# Editing a minibinder against acetolactate synthase

The target is acetolactate synthase from Rhodobacterales, possibly just one domain of the protein. The binding site combines a strand surface, a helix and several loops, with aromatic side chains lying among charged ones.

Target sequence: MAPAPALYATTAVDAIRTPSGLTVTFHDVVTDAPGLGLAYRFRFVAPDLDPAADYVTTEADLVWLCHAFALPRLAEIGPAPDRIMISLADRPVPFGETAPEAVQFFEAYALQGTECVWQGF

The starting binder, 89 residues long: SRAAGKQIIENLEEELENLKEQLANADEDDEDEIKRLENLILFLEMILAGLRALYPKMGEDDEDIEGRMKFLEKQYYAFKLMVAPASQQ

Folding the sequences together gives this model.
């Protein structure tokens, strides 16, 4: 009784290893009607995320997730967005809720050509 | 610089007062907007607590603490965008 082929995919398919060595899993993508243009919110879970993580390392991981994960998947979601948002949390958090006990980091990027570019607020 | 760190705190304290005013004026029947504002206030208070813990440790040319403070400021505004209402920005 062989398991479905998805068994082989579970060893590495949902797991992503960031440049800092952090293991993350993709949770979901949330789209919304634009107020500042169209935004796609890619949300990730990393159980080993450290609240004292170095901010430079964290920023590098966030932009890397935008480039390596989000950009290649944009065509599957819909029209080209104005913004790509990345969130990284140590546990699943319901969308739109504050979880003061969770470790969370966020970043928003503009899509400029084939690059995720941080724009000021 | 220490001036930049102080400015970050002052700007976010002003933002907090603006959010509290928006909450006070919110339509009591708009439960989603009330919840959004309450979440923003809670998160901003957490960010300000972190900034207030860092600022006293900042030396005159402390690039590391300044960078950490700027990162916290970015966390607030990124979260604000994350939870922004779809119909208006």
């Amino acid at each position: 009784m062989a398991p479905a082929p998805a068994l082989y995919a579970t060893t590495a398919v949902d797991a992503i290893r960031t440049p800092s060595g952090l293991t993350v899993t993709f949770h979901d993508v949330v789209t919304d009607a634009p107020g500042l243009g169209l935004a796609y919110r890619f949300r990730f879970v990393a159980p080993d995320l450290d609240p004292a993580a170095d901010y430079v390392t964290t920023e590098a991981d966030l932009v890397w997730l935008c480039h390596a994960f989000a950009l290649p998947r944009l065509a599957e979601i819909g029209p080209a967005p104005d913004r790509i948002m990345i969130s990284l949390a140590d546990r699943p958090v319901p969308f739109g809720e504050t979880a003061p006990e969770a470790v969370q980091f966020f970043e928003a990027y503009a899509l400029q050509g084939t690059e995720c570019v941080w724009q000021g607020f | 610089s220490r001036a930049a760190g102080k400015q970050i705190i002052e700007n976010l304290e002003e933002e907090l007062e603006n959010l509290k005013e928006q909450l006070a004026n919110a339509d009591e029947d708009d439960e989603d907007e009330i919840k959004r504002l309450e979440n923003l206030i809670l998160f901003l208070e957490m960010i300000l607590a972190g900034l207030r813990a860092l600022y006293p440790k900042m030396g005159e040319d402390d690039e590391d603490i300044e960078g950490r403070m700027k990162f916290l400021e970015k966390q607030y505004y990124a979260f604000k965008l994350m939870v922004a209402p779809a119909s208006q920005q």

Nothing here is measured: both the structures and the effects of the edits are inferred from computer predictions.

The binder's third helix runs from target Tyr55 and Glu59, across Phe105 and Phe106, to Arg41. Its second helix meets the target loop around Thr98. Every edit is in the binder, and each mutant is built on and compared with the best design so far, called the reference.

## Gly67Phe and Ala86Leu

What happens when Gly67 in the third helix becomes phenylalanine and Ala86 in the following loop becomes leucine? Predicted affinity holds about level. Gly67 only grazes target Tyr55, whereas the new ring lies against Tyr55, Val56 and Glu59. Leu86 makes fuller contact with target Asp32, but binder Gln75 loses touch with target Phe105. Gains and losses may cancel, and the starting design remains the reference.

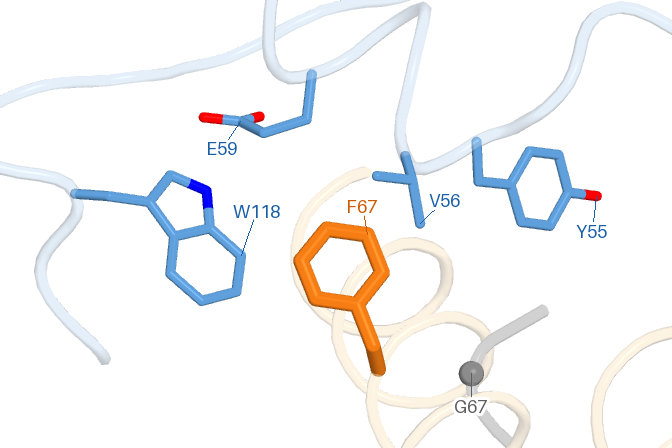
Gly67Phe beside target Tyr55, Val56, Glu59 and Trp118, with the old side chain gray, the new one orange and target residues blue. These views use one predicted model apiece and draw its polar contacts as dashes; the description keeps to bonds found in a majority of the models.

## Phe71Met and Ala78Thr

How does the third helix respond to Phe71Met together with Ala78Thr? Predicted affinity falls, and the binder can no longer be placed reliably. In the reference, Phe71 nestles among target Tyr55, Thr58, Glu59 and Phe105, while Ala78 sits against Phe106 and Glu107. Losing the ring or crowding the alanine's space could each be responsible. Neither edit is kept.

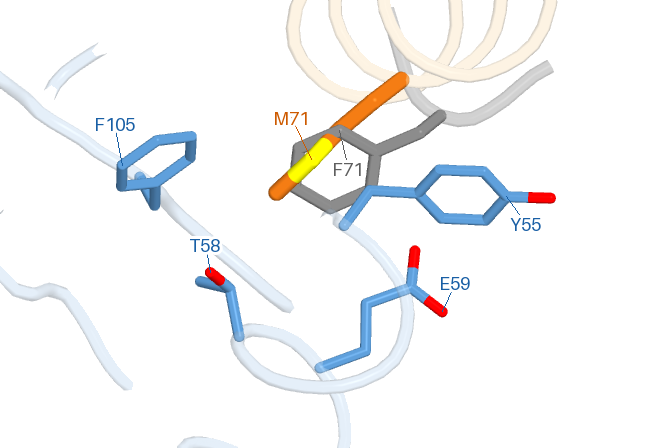
Phe71Met with target Tyr55, Thr58, Glu59 and Phe105.

## Arg68Lys

Does it matter which positive side chain occupies position 68 in the third helix? With Arg68Lys, predicted affinity rises. Both residues rest against target Tyr55, but elsewhere binder Leu42 gains contact with target Pro100, and binder Lys74 with target Glu107 and Phe121. The slimmer lysine may let the helices settle more closely. This mutant becomes the reference.

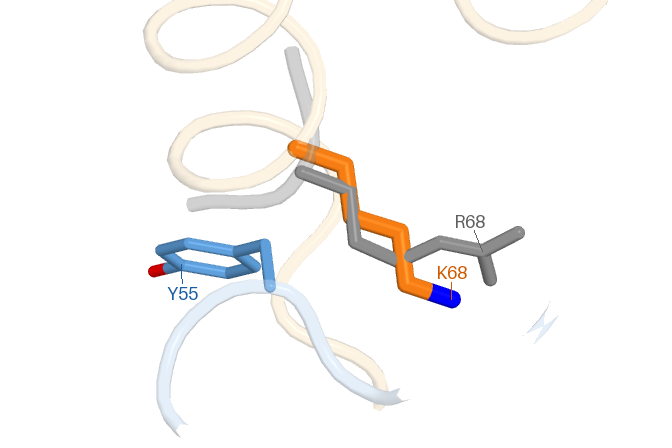
Arg68Lys next to target Tyr55.

## Ala86Phe

What does an aromatic ring do at loop position 86? Ala86Phe raises predicted affinity. Alanine and phenylalanine both touch target Asp32, so the contacts offer no clear explanation, although the ring may cover more of the site's edge. Phe86 joins Lys68 in the reference.

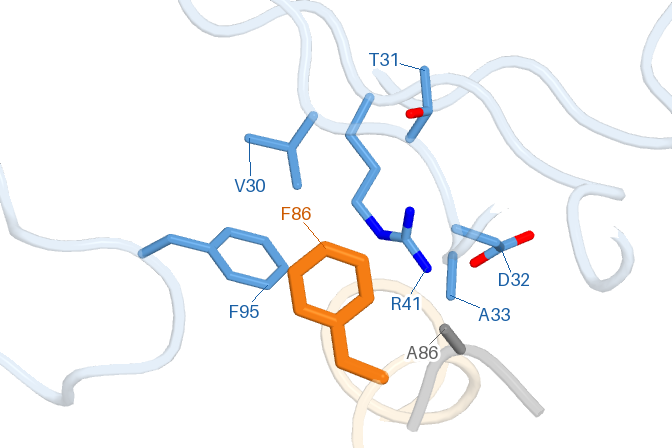
Ala86Phe near target Val30, Asp32, Arg41 and Phe95.

## Leu81Ala

What follows from shortening Leu81, late in the third helix, to alanine? Predicted affinity falls sharply, and the modelled binding position becomes uncertain. Leucine spans target Met85 and Phe121, and a methyl group is probably too short to cover that hydrophobic patch. Leu81 stays.

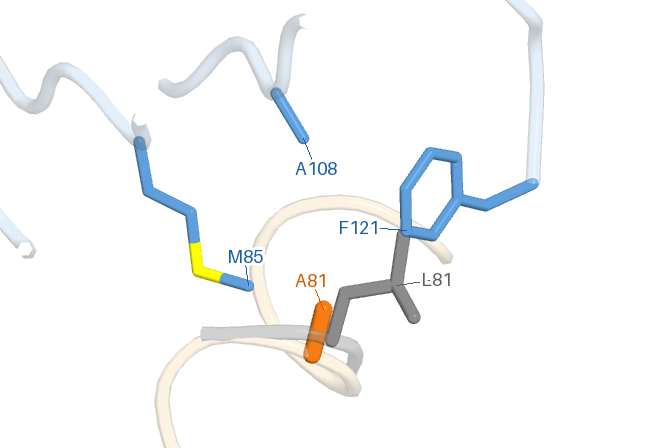
Leu81Ala with target Met85, Ala108 and Phe121.

## Tyr77Ser

How does serine compare with Tyr77, one helical turn earlier? Tyr77Ser brings a fall in predicted affinity. Tyrosine leans on target Phe121, while serine hydrogen-bonds to that residue's backbone. Binder Lys74 also loses contact with Phe121, and binder Asp64 loses a hydrogen bond to target Tyr55. The new bond apparently cannot replace the ring's packing, and the reference is unchanged.

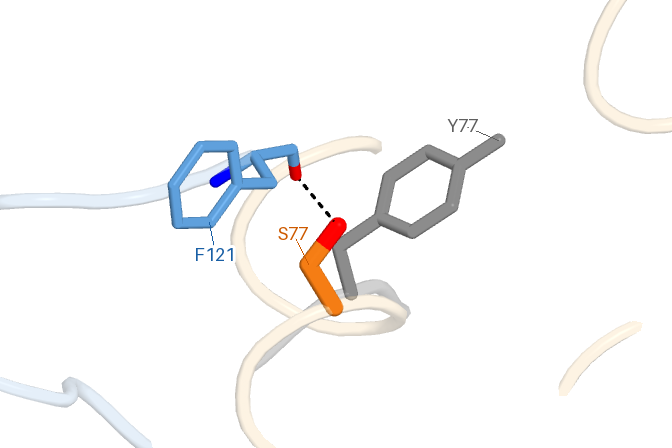
Tyr77Ser beside target Phe121.

## Phe86Arg

What if position 86, beside the acidic target Asp32, carries arginine? Predicted affinity falls steeply with Phe86Arg. Arginine touches target Val30 and Phe95 as well as Asp32, but forms no salt bridge. Placing an unpaired charge against hydrophobic groups may cost more than the wider contact returns. Phe86 is retained.

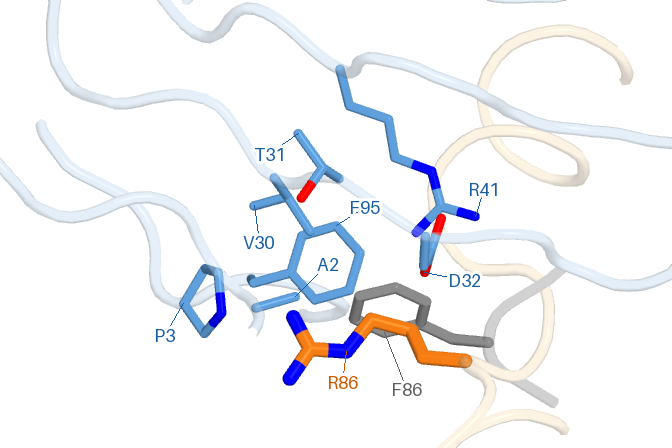
Phe86Arg among target Val30, Asp32, Arg41 and Phe95.

## Phe71Met

What does Phe71Met do alone? It causes a large fall in predicted affinity and leaves the complex without a dependable model. Methionine is hydrophobic, but its flexible chain probably cannot fill the space by target Tyr55, Thr58, Glu59 and Phe105 as a flat ring does. This edit could account for the earlier result with Ala78Thr, whose own effect remains unknown. Phe71 stays.

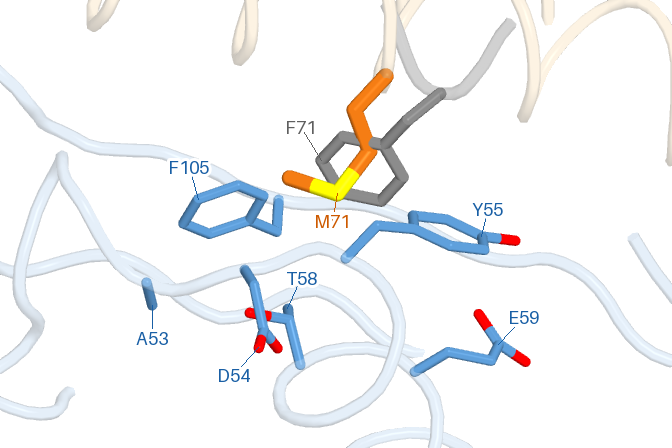
Phe71Met shown with target Tyr55, Thr58, Glu59 and Phe105.

## Leu42Phe

How does the second helix take a larger residue at position 42? With Leu42Phe, predicted affinity falls a long way. Leucine touches target Thr98, and phenylalanine reaches Pro100 too. However, binder Asn39 loses its hydrogen bonds to Thr98 and its contact with target Glu97. The ring may push the loop out of alignment, outweighing new contacts from binder Phe79 and Leu81. The edit is dropped.

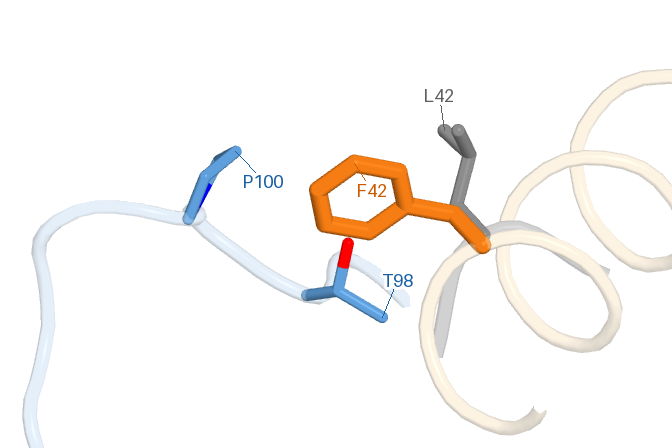
Leu42Phe against target Thr98 and Pro100.

## Phe79Met

What is the effect of Phe79Met in the third helix? Predicted affinity falls heavily, and no clear binding arrangement emerges. Phe79 rests on target Phe106, in the middle of the site. As at position 71, methionine seems a poor substitute for a rigid ring facing another aromatic residue. The reference keeps Phe79.

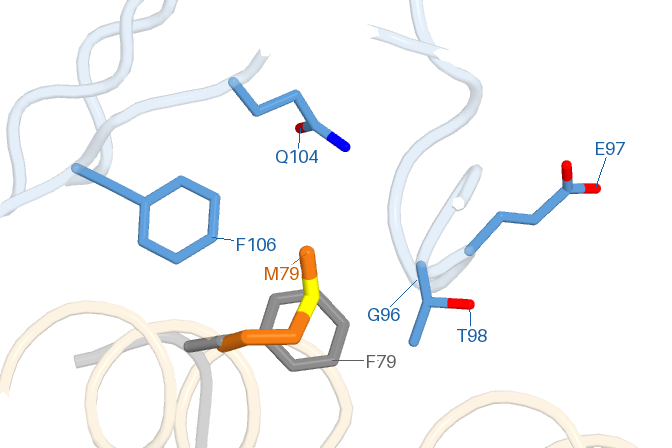
Phe79Met near target Thr98, Gln104 and Phe106.

## Asn39Tyr

What happens when Asn39 in the second helix becomes tyrosine? The fall in predicted affinity is large, and the binder's placement is unreliable. Asparagine touches target Glu97 and hydrogen-bonds to the backbone of Gly96 and Thr98. Tyrosine's hydroxyl sits at the far end of a bulky ring and probably cannot reproduce these bonds. This mutant is set aside.

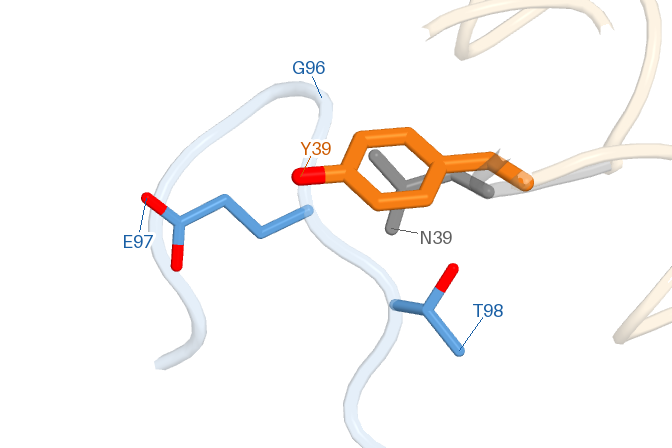
Asn39Tyr at target Gly96, Glu97 and Thr98.

## Met46Val and Gly67Asn

How does Met46Val in the second helix combine with Gly67Asn in the third? Predicted affinity falls markedly, with no trustworthy model of the complex. Met46 reaches target Pro100, which the shorter valine may miss, and asparagine adds a polar group where glycine only skims target Tyr55. Both new residues are also relatively poor helix formers. Their effects cannot be separated, and neither is carried forward.

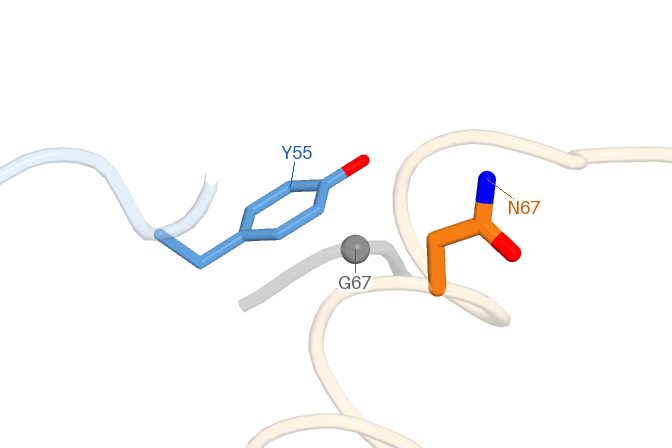
Gly67Asn beside target Tyr55.

## Asn39Gln and Met82Tyr

What comes of pairing Asn39Gln in the second helix with Met82Tyr in the third? Predicted affinity rises. Gln39 gives up the hydrogen bond to target Gly96, but keeps those involving the Thr98 backbone and adds one to its side chain. Tyr82 preserves methionine's backbone hydrogen bond to target Arg41 and its contacts with Arg41, Met85, Ser87, Phe95 and Phe106, while extending to Arg43.

Nearby, binder Met46 gains contact with target Thr98, and binder Leu81 loses target Met85. A longer amide plausibly suits the loop, and a polar-tipped ring the mixed strand surface, but either edit could be driving the gain. Both enter the reference.

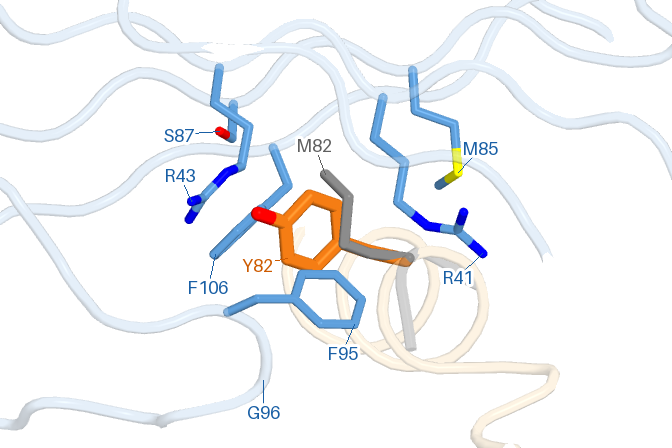
Met82Tyr among target Arg41, Arg43, Met85, Ser87, Phe95 and Phe106.

## Lys68Leu and Phe71Tyr

What do Lys68Leu and Phe71Tyr do where the third helix meets the target's helix? Together they make predicted affinity fall. Leu68 still touches target Tyr55, and Tyr71 keeps Tyr55, Glu59 and Phe105 but loses Thr58. Binder Asp64 also loses its hydrogen bond to Tyr55. The added hydroxyl may shift the ring, or the lysine's charge may be missed on this acidic stretch. The reference stands.

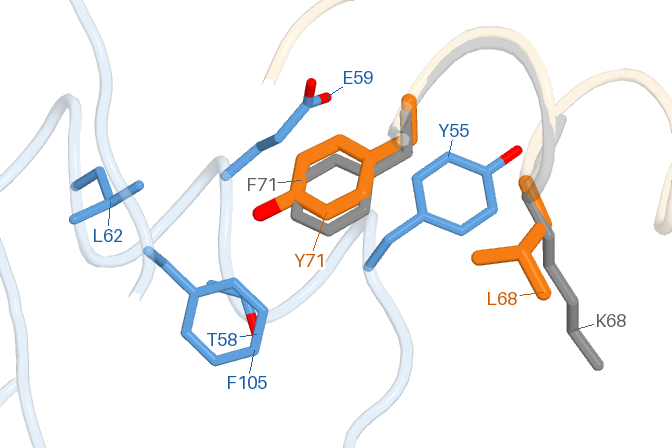
Phe71Tyr and Lys68Leu with target Tyr55, Thr58, Glu59, Leu62 and Phe105.

## Lys35His and Tyr77His

How does the binder fare with histidine replacing both Lys35 in the second helix and Tyr77 in the third? Predicted affinity is essentially unchanged. His35 hydrogen-bonds to target Glu97, which lysine hardly reaches, and His77 maintains the contact with target Phe121. Unlike serine, a smaller ring may suffice at position 77, though the edits could be offsetting each other. Neither is adopted.

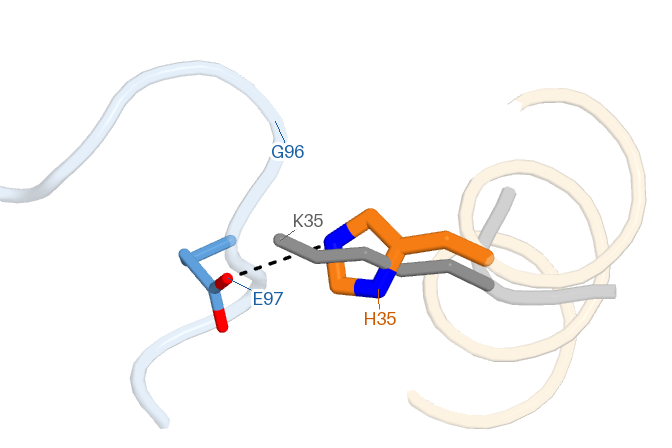
Lys35His near target Gly96 and Glu97.

## Gln39Tyr

What does tyrosine do at position 39 now that Tyr82 is present? Gln39Tyr lowers predicted affinity. This time the complex can be modelled, and the ring lies along target Gly96, Glu97 and Thr98 with none of glutamine's hydrogen bonds. Together with Asn39Tyr, this suggests that the loop needs polar partners more than bulk. Gln39 remains.

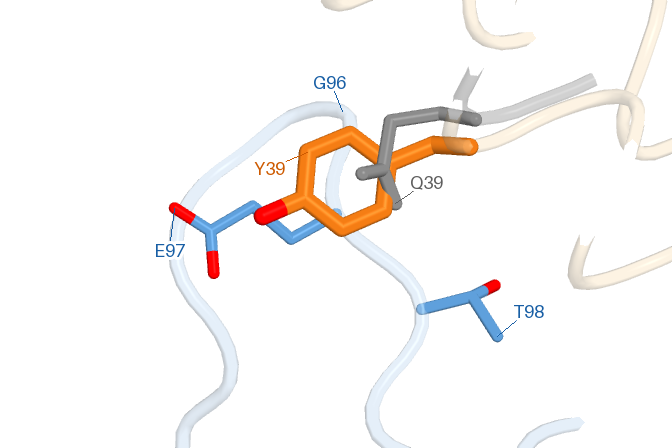
Gln39Tyr along target Gly96, Glu97 and Thr98.

## Lys74Phe

What if Lys74 in the third helix becomes phenylalanine? Predicted affinity falls substantially, and the binding arrangement is left uncertain. Lysine forms salt bridges with target Glu59 and Glu107 while lying against Trp118. A ring might suit the tryptophan, but it would leave both acids without their positive partner, the likely cause of the loss. Lys74 is kept.

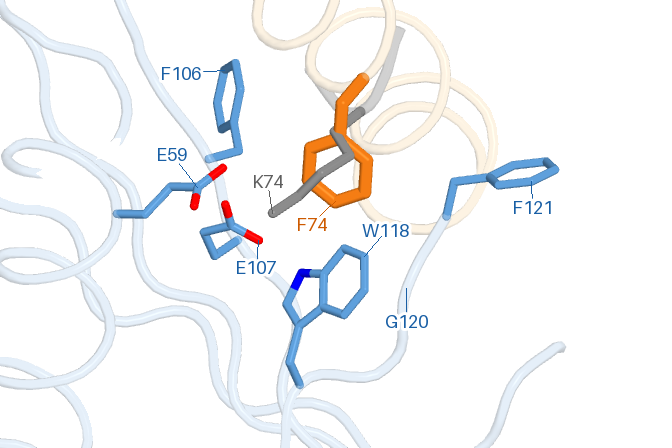
Lys74Phe with target Glu59, Glu107, Trp118 and Phe121.

## Gln75Thr

How does threonine compare with the neighbouring Gln75? Gln75Thr produces a steep fall in predicted affinity, and the binder cannot be positioned with confidence. Glutamine lies against target Phe105 and hydrogen-bonds to the backbone of Phe106. Threonine is polar too, but probably too short to reach that strand. The reference is unchanged.

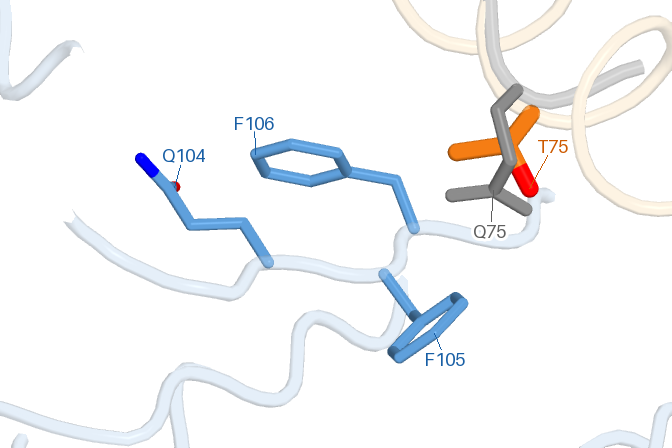
Gln75Thr beside target Gln104, Phe105 and Phe106.

## The resulting design

The best design is the reference carrying Asn39Gln, Arg68Lys, Met82Tyr and Ala86Phe. Its predicted affinity is far above that of the starting binder, and its interface is modelled with confidence. In this model, binder Phe86 rests on target Phe95, while binder Pro85 covers target Asp32.

Final sequence: SRAAGKQIIENLEEELENLKEQLANADEDDEDEIKRLEQLILFLEMILAGLRALYPKMGEDDEDIEGKMKFLEKQYYAFKLYVAPFSQQ

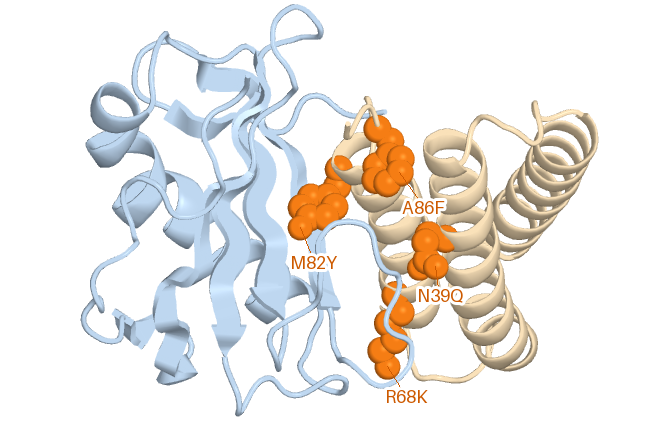
The whole final complex, with the target pale blue, the binder pale orange and side chains that differ from the start as orange spheres.

## What this target wants from a binder

The predictions favor a third helix that carries most of the interface. It needs phenylalanine at binder positions 71 and 79, facing target Phe105 and Phe106, and a ring at 77 and leucine at 81 to cover target Phe121. Lys74 supplies the positive charge between target Glu59 and Glu107, and Gln75 provides a long amide that reaches the Phe106 backbone. Lysine is preferred to arginine at 68, and phenylalanine to alanine or arginine at 86.

On the second helix, the models favor an amide at 39 that hydrogen-bonds to the target's Thr98 loop, with leucine beside it at 42. Gln39 and Tyr82 are supported as a pair.

The edits to avoid, on these predictions, are methionine at 71 or 79, short side chains at 75, 77 or 81, aromatic bulk at 39, 42 or 74, and arginine at 86. Extra contacts alone are a poor guide, especially when they displace hydrogen bonds or put an unpaired charge against a hydrophobic surface.